Q: The starting design is an antibody Fv against chromosome partitioning protein ParA from Gammaproteobacteria.

Target: MPEQQLRAQLEALQQTLDDPEFDLSAEERRSLEELANNLEARLLVSEANEESVADPSLADGINLLVEDFAERYPTLSATLRNVVQTLSNMGI

Starting design: VH: QVQLVQSGAEVKKPGASVKVSCKAFGYIEYFDAVHWVRQAPGQGLEWVGWIYLEYGLAHYAQKFQGRVTMTRDTSISTAYMELSRLRSDDTAVYYCARPGEGPSALGIWGQGTMVTVSS VL: DIQMTQSPSSVSASVGDRVTIACRASESIRRYLNWYQQRPGKAPQLLIYAADTLESGVPSRFSGSGSGTDFTLTINSLQPEDFATYYCQQGRLLLLTFGGGTKLEIK

Backbone model:
């Protein structure tokens, strides 16, 4: 259940990264791509039933992105907020 | 400028293990994942697995599950790949590689480590 | 897993020719398709990432196109140094997969 939610959120983030209508700086694009890779890595570990290490700094980093995008891209900001909630629900 | 330098060539007998190192030099601000890719003589590229250096999280291709272990020593910026119960068809060049500017692409490669498995 | 089918497996061409190499994914990888060049005895080198973005230092005669499942690498005005094997690779999933390779022989 939470893994399915996180995978859906990852897909939404990746679609945003592919959307040419989003005017992202190189740094912003890089940060979101790194986040997407990190989420996929954690999904792969979780889906393989391996123990994952909680990383509180991941949630903190995502929350900074939530604030950075809140005004310009509120839908992206909402997706990122939901990622933080889903990660919390998964215990990671 | 980032460089990946791998340990030297190895010759092993069937049933042995090999551990290849991959040391990063220079400054990388984007990534802590190291991928391992091998290439048997005259063959294509085959992904072995990855490890995130900072977290120690690793994931392996199903073909290698149970025979490969990836570890790291962050104090010396080094990743390791150990392959056990070696067979002659494990003879290959083993590369480590990292993302560069494109985090979904392998922009930075080590020079490769030849591992030869023969009786 | 996402299978990558690359064609042709080999091609012979002359200096100055235009060469096109195809790569097909077994399911959509959107724009997460990467191309590598590997010269004999060397590690692979990234040419193109995100389907069409040239890596720094790659000559402009190389170009990439496609999205979804069908992708193309094009070399315009083939040069002698382009003799190599070319690989595509999907970067949508961290479970990386490579195409079988295309060996380009210059005649």
């Amino acid at each position: 259940m939470p893994e399915q939610q996180l995978r859906a959120q990852l897909e939404a983030l990746q679609q945003t990264l592919d959307d040419p209508e989003f005017d992202l700086s190189a740094e912003e694009r890089r940060s979101l791509e790194e986040l997407a890779n990190n989420l996929e890595a954690r999904l792969l570990v979780s889906e393989a039933n391996e123990e994952s290490v909680a990383d509180p700094s991941l949630a903190d980093g995502i929350n900074l992105l939530v604030e950075d995008f809140a005004e310009r891209y509120p839908t992206l900001s909402a997706t990122l907020r939901n990622v933080v909630q889903t990660l919390s629900n998964m215990g990671i | 400028q980032v460089q990946l330098v791998q340990s030297g060539a190895e010759v092993k007998k069937p049933g042995a293990s090999v551990k290849v190192s991959c040391k990063a030099f220079g400054y990388i601000e984007y990534f802590d994942a190291v991928h391992w890719v091998r290439q048997a003589p005259g063959q294509g590229l085959e992904w072995v697995g990855w490890i995130y250096l900072e977290y120690g999280l690793a994931h392996y291709a199903q073909k290698f599950q149970g025979r490969v272990t990836m570890t790291r020593d962050t104090s010396i910026s080094t990743a390791y790949m150990e392959l056990s119960r070696l067979r002659s068809d494990d003879t290959a060049v083993y590369y480590c590689a990292r993302p560069g500017e494109g985090p979904s692409a392998l922009g930075i490669w080590g020079q490769g480590t030849m591992v030869t498995v023969s009786s | 897993d996402i299978q990558m089918t690359q064609s042709p497996s080999s091609v012979s061409a002359s200096v100055g020719d235009r060469v096109t190499i195809a790569c097909r994914a077994s399911e959509s990888i959107r724009r997460y398709l990467n191309w590598y060049q590997q010269r004999p005895g060397k590690a692979p080198q990234l040419l193109i990432y995100a389907a069409d973005t040239l890596e720094s230092g790659v000559p402009s005669r190389f170009s990439g196109s496609g999205s979804g499942t069908d992708f193309t690498l094009t070399i315009n005005s083939l040069q002698p140094e382009d003799f190599a094997t070319y690989y595509c690779q999907q970067g949508r999933l961290l479970l990386l997969t490579f195409g079988g390779g295309t060996k380009l022989e210059i005649k």

How does it sit?

A: Mostly against a helical stretch of the target. The heavy chain's first and third CDR loops meet target Arg30, its second loop reaches from target Asn37 to Asp55, and light-chain Leu94 and Leu95 cover target Asn37, Glu40, Ala41 and Leu44. Numbering is sequential along each chain. These structures and all binding effects, however plausible, are computed rather than measured.

Q: Does heavy-chain Tyr55Gly with Ser104Ala improve binding?

A: No, predicted binding is worse. Heavy-chain Tyr55 lies against target Asp55 and hydrogen-bonds to it, while heavy-chain Ser104 grazes target Asn37. The candidate cannot be placed reliably, and neither swap can be blamed alone.

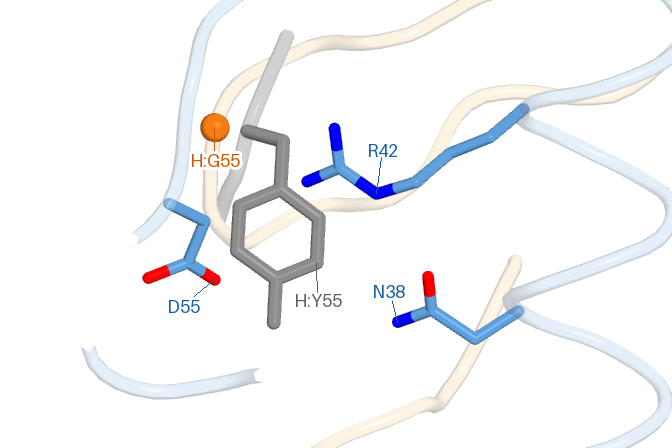
Heavy-chain Tyr55Gly is overlaid on the earlier pose, with the old residue gray, the new one orange, and target Asn38, Arg42 and Asp55 blue. Only one of the repeated predictions is pictured each time, with dashes for its possible hydrogen bonds; some don't hold up in repeat predictions, and the text doesn't count them.

Q: Does light-chain Leu94Lys disrupt association?

A: Yes, modelled association suffers. The leucine rests against target Asn37, Glu40 and Ala41, with a backbone hydrogen bond to Glu40. Lysine leaves the pose uncertain, suggesting that this spot prefers nonpolar packing despite the nearby acid.

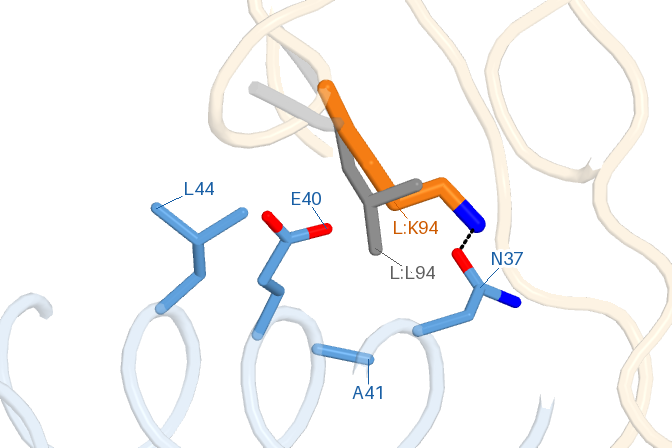
Light-chain Leu94Lys appears beside target Asn37, Glu40, Ala41 and Leu44.

Q: Light-chain Leu93Phe: good idea or bad idea for binding?

A: Bad idea; predicted binding drops. This leucine only brushes target Glu40, yet phenylalanine yields no dependable pose. So slight a contact does not explain the loss.

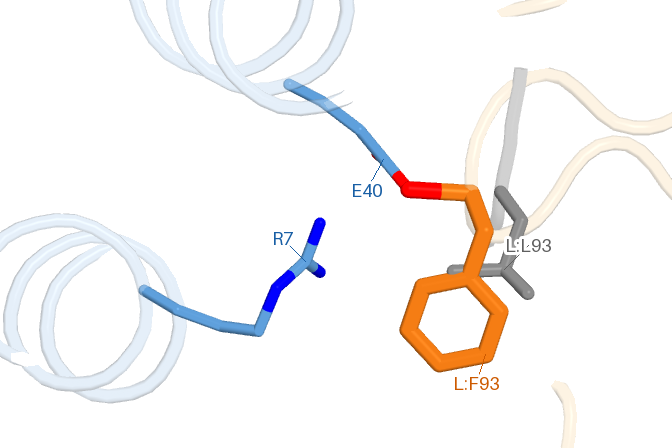
Light-chain Leu93Phe is shown with target Arg7 and Glu40.

Q: Would heavy-chain Glu101Asp count as affinity-maturing?

A: No, computed affinity stays about flat. The shorter acid keeps the charge and the backbone hydrogen bond to target Arg30. Heavy-chain Tyr30 and Pro103 lose their packing against that arginine, apparently at little cost. The starting design remains the incumbent, the best so far.

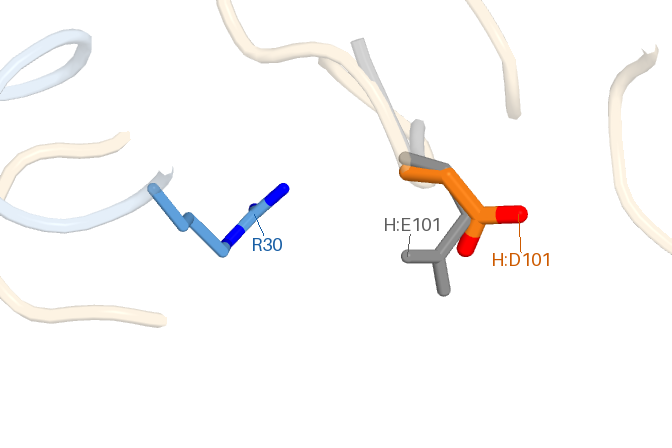
Heavy-chain Glu101Asp appears beside target Arg30.

Q: Does heavy-chain Leu57Ile with light-chain Tyr32Glu improve binding?

A: No, it is expected to weaken binding. The leucine leans on target Arg42, and the tyrosine skims target Gln14, Leu17 and Asp18. The candidate has no trustworthy placement. Altered branching or a new acid near target Asp18 could be responsible.

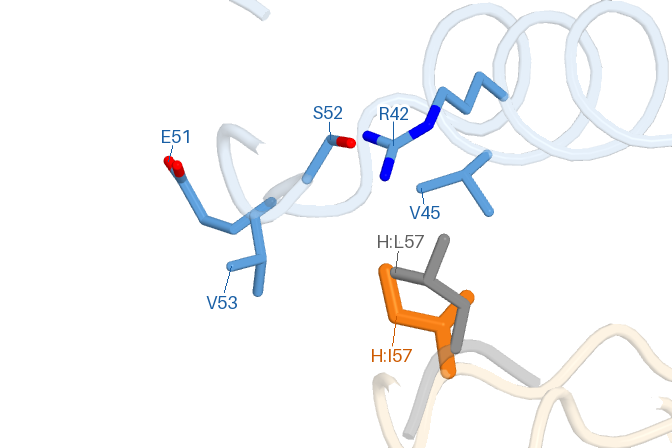
Heavy-chain Leu57Ile is overlaid on the earlier pose near target Arg42, Val45 and Val53.

Q: Does light-chain Tyr32Lys disrupt association?

A: No, predicted association is promoted, and this candidate becomes the incumbent. Lysine trades the tyrosine's glancing contacts for a salt bridge with target Glu33. That pairing seems to outweigh a lost hydrogen bond from heavy-chain Tyr52 to the backbone of target Asn37.

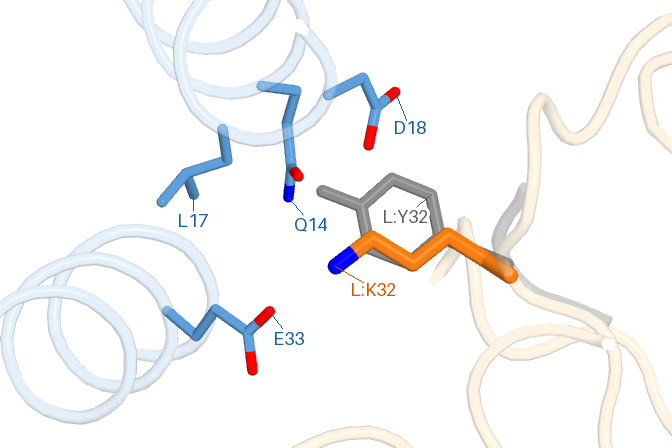
Light-chain Tyr32Lys is shown with target Gln14, Leu17, Asp18 and Glu33.

Q: Heavy-chain Ala58Pro with Pro103Tyr: good idea or bad?

A: Bad idea; modelled binding drops sharply. Heavy-chain Pro103 fits against target Glu33 and Glu34 and hydrogen-bonds through its backbone to target Asn37, whereas the alanine hardly reaches target Val45 and Glu50. No reliable pose emerges. Proline restricts the backbone, so either swap might reshape a loop.

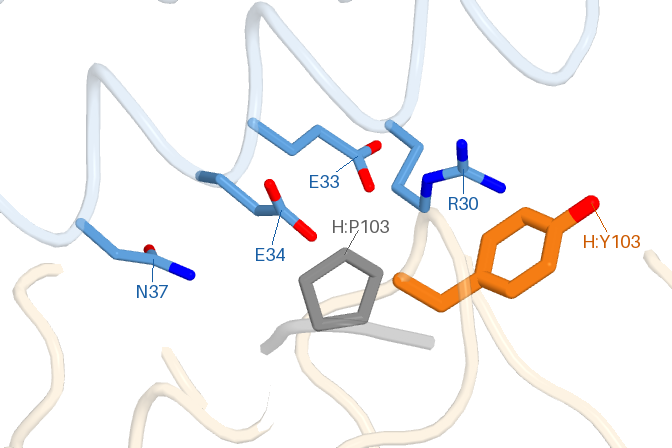
Heavy-chain Pro103Tyr appears among target Arg30, Glu33, Glu34 and Asn37.

Q: Would light-chain Arg30Lys with Leu94Ile mature affinity?

A: No, it erodes predicted affinity severely. Light-chain Arg30 forms a salt bridge with target Asp18, and the leucine covers target Asn37, Glu40 and Ala41. Both swaps are conservative, yet the placement becomes uncertain, so exact shape probably matters at one position or both.

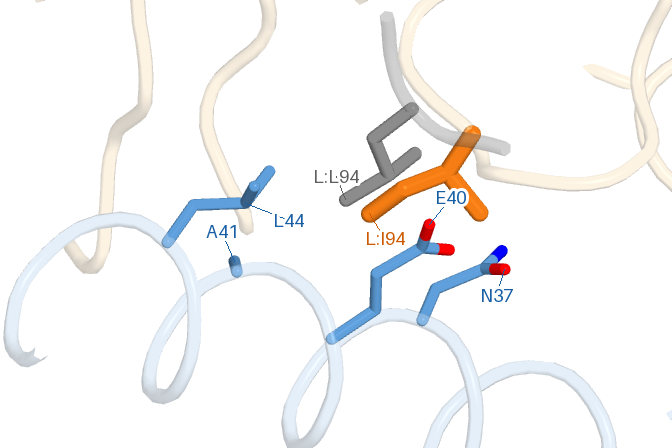
Light-chain Leu94Ile is shown with target Asn37, Glu40, Ala41 and Leu44.

Q: Does heavy-chain Tyr55Asn improve binding?

A: Yes, predicted binding improves greatly, and the swap joins light-chain Tyr32Lys in the incumbent. The tyrosine, which by this stage hydrogen-bonds to target Asn38, gives way to an asparagine bonding to Asp55 in a target loop. A compact polar group may let neighbouring loops settle better: heavy-chain Asp32 gains a salt bridge with target Arg30, and heavy-chain Phe31 a backbone hydrogen bond to target Glu34.

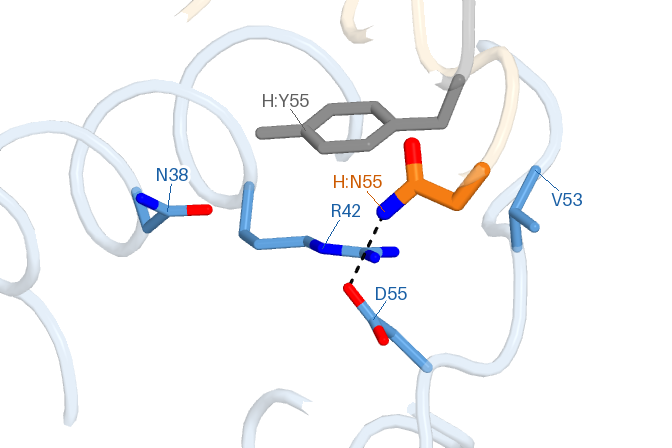
Heavy-chain Tyr55Asn appears among target Asn38, Arg42, Val53 and Asp55.

Q: Does heavy-chain Tyr30Ile disrupt association?

A: Yes, computed association is badly disrupted. The tyrosine lies against target Arg30, and with isoleucine the pose is unresolved. A flat ring may suit that arginine better than a branched aliphatic group.

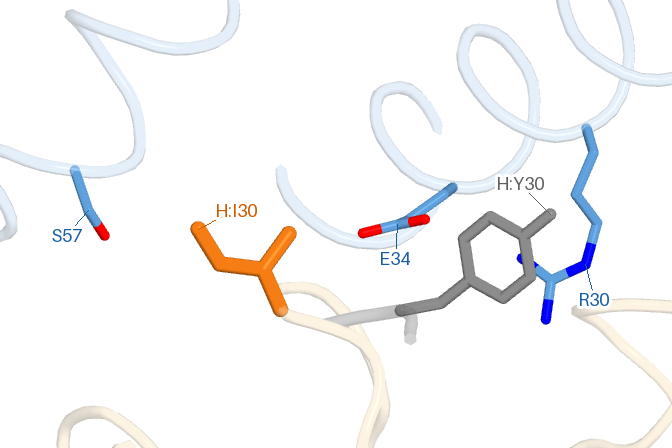
Heavy-chain Tyr30Ile is overlaid on the earlier pose near target Arg30, Glu34 and Ser57.

Q: Heavy-chain Glu101Gln: good idea or bad?

A: Bad idea; expected binding falls steeply. The backbone hydrogen bond to target Arg30 survives, but heavy-chain Tyr30 loses its packing there and heavy-chain Phe31 its bond to target Glu34. Since aspartate is tolerated in the starting design, negative charge near target Arg30 is plausibly what counts.

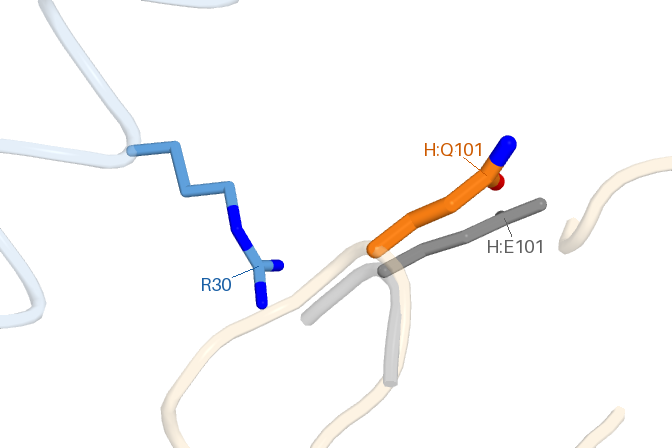
Heavy-chain Glu101Gln is shown with target Arg30.

Q: Would heavy-chain Tyr30His with His59Asn be affinity-maturing?

A: No, modelled affinity erodes heavily. In the incumbent, the tyrosine contacts target Arg30, while heavy-chain His59 rests on target Leu44 and hydrogen-bonds to Glu50. The candidate lacks a credible pose, and this pair alone cannot show which swap is responsible.

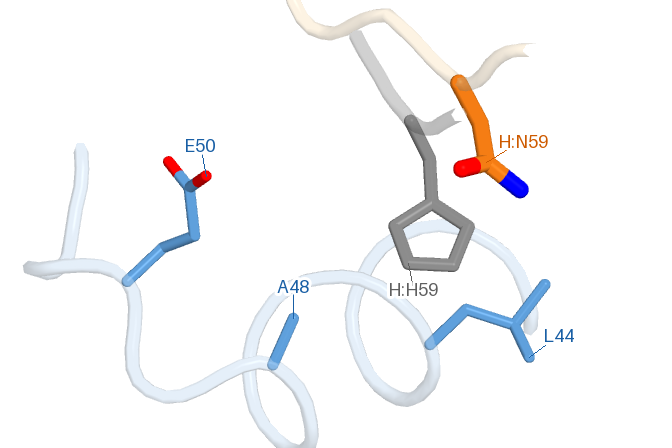
Heavy-chain His59Asn appears beside target Leu44, Ala48 and Glu50.

Q: Does heavy-chain Gly100Glu improve binding?

A: No, predicted binding is far worse. The glycine's backbone hydrogen-bonds to target Arg30, and glutamate leaves no clear placement. Although its charge complements arginine, there may be no room for a side chain.

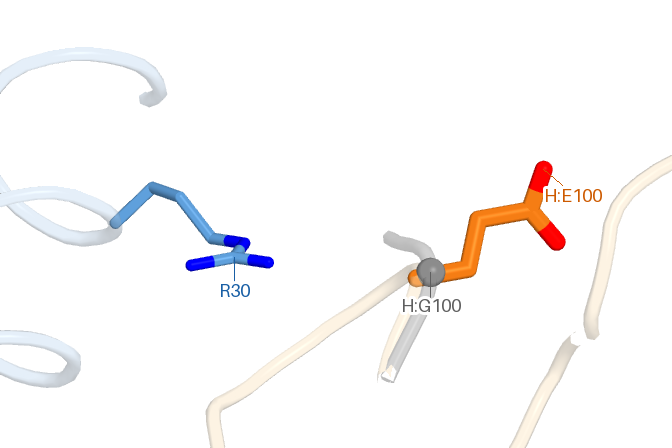
Heavy-chain Gly100Glu is overlaid on the earlier pose beside target Arg30.

Q: Does heavy-chain Tyr30His with Phe31Lys disrupt association?

A: No, computed association is promoted, and both swaps enter the incumbent. Histidine keeps a ring against target Arg30 and adds a hydrogen bond to target Glu34. Lysine retains the phenylalanine's backbone bond to that glutamate, adds another to target Asn38, and hydrogen-bonds to target Ser57. Neither earns sole credit, but the result points suspicion at heavy-chain His59Asn in the earlier pair.

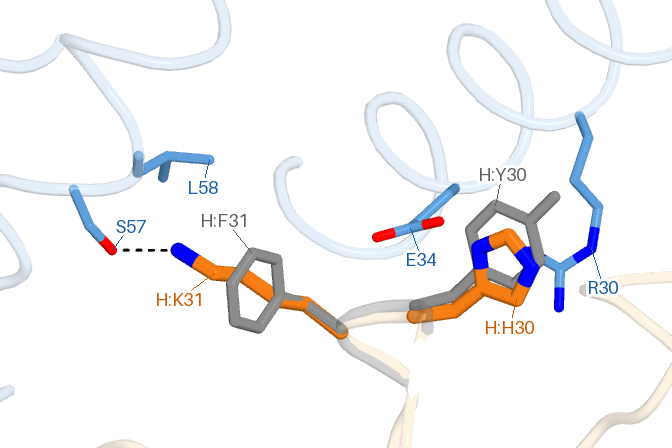
Heavy-chain Tyr30His and Phe31Lys are shown with target Arg30, Glu34, Ser57 and Leu58.

Q: Light-chain Arg30Asp: good idea or bad?

A: Bad idea; predicted binding plunges. The salt bridge with target Asp18 disappears, and the aspartate, probably repelled, makes no lasting contact. Hydrogen bonds to target Asn37, Asn38 and Glu40 vanish elsewhere too.

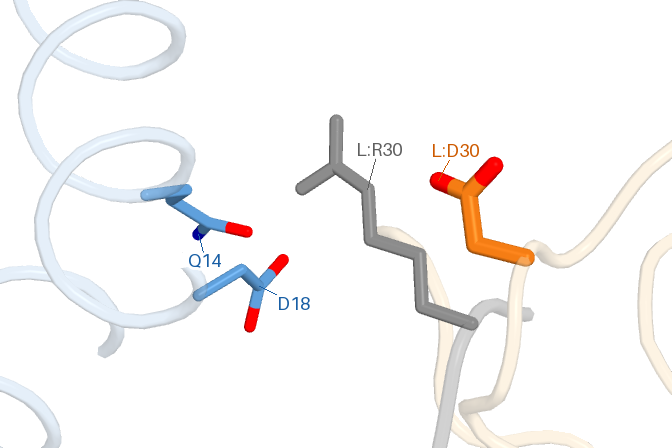
Light-chain Arg30Asp appears beside target Gln14 and Asp18.

Q: Which design ranks highest overall?

A: The one carrying heavy-chain Tyr30His, Phe31Lys and Tyr55Asn with light-chain Tyr32Lys. It is predicted to bind far better than the start, with a confidently modelled interface.

Its sequence: VH: QVQLVQSGAEVKKPGASVKVSCKAFGYIEHKDAVHWVRQAPGQGLEWVGWIYLENGLAHYAQKFQGRVTMTRDTSISTAYMELSRLRSDDTAVYYCARPGEGPSALGIWGQGTMVTVSS VL: DIQMTQSPSSVSASVGDRVTIACRASESIRRKLNWYQQRPGKAPQLLIYAADTLESGVPSRFSGSGSGTDFTLTINSLQPEDFATYYCQQGRLLLLTFGGGTKLEIK

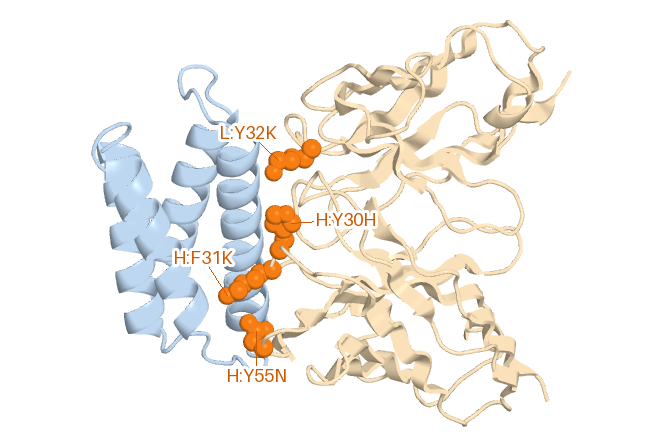
The whole final complex shows the target in pale blue and the binder in pale orange, with side chains that differ from the start as orange spheres.

Q: What does this target want from a binder?

A: The predictions favor surrounding target Arg30 with heavy-chain residues: a ring at 30, acids at 32 and 101, glycine at 100 and proline at 103. They also favor hydrogen bonding from heavy-chain His30 and Lys31, taken together, and a small amide at heavy-chain 55 facing target Asp55.

Around target Ala41 and Leu44, packing comes from heavy-chain Trp50, Tyr52, Leu57 and His59 and light-chain Leu94 and Leu95, though only Leu94 is varied alone. Positive charge is favored at light-chain 30, opposite target Asp18, and at light-chain 32, although that lysine's salt bridge is not among the final design's contacts.

The predictions argue against an acid at light-chain 30, phenylalanine at light-chain 93 and lysine at light-chain 94. In the heavy chain, they disfavor losing the ring at 30, putting glutamate at 100 and neutralizing 101.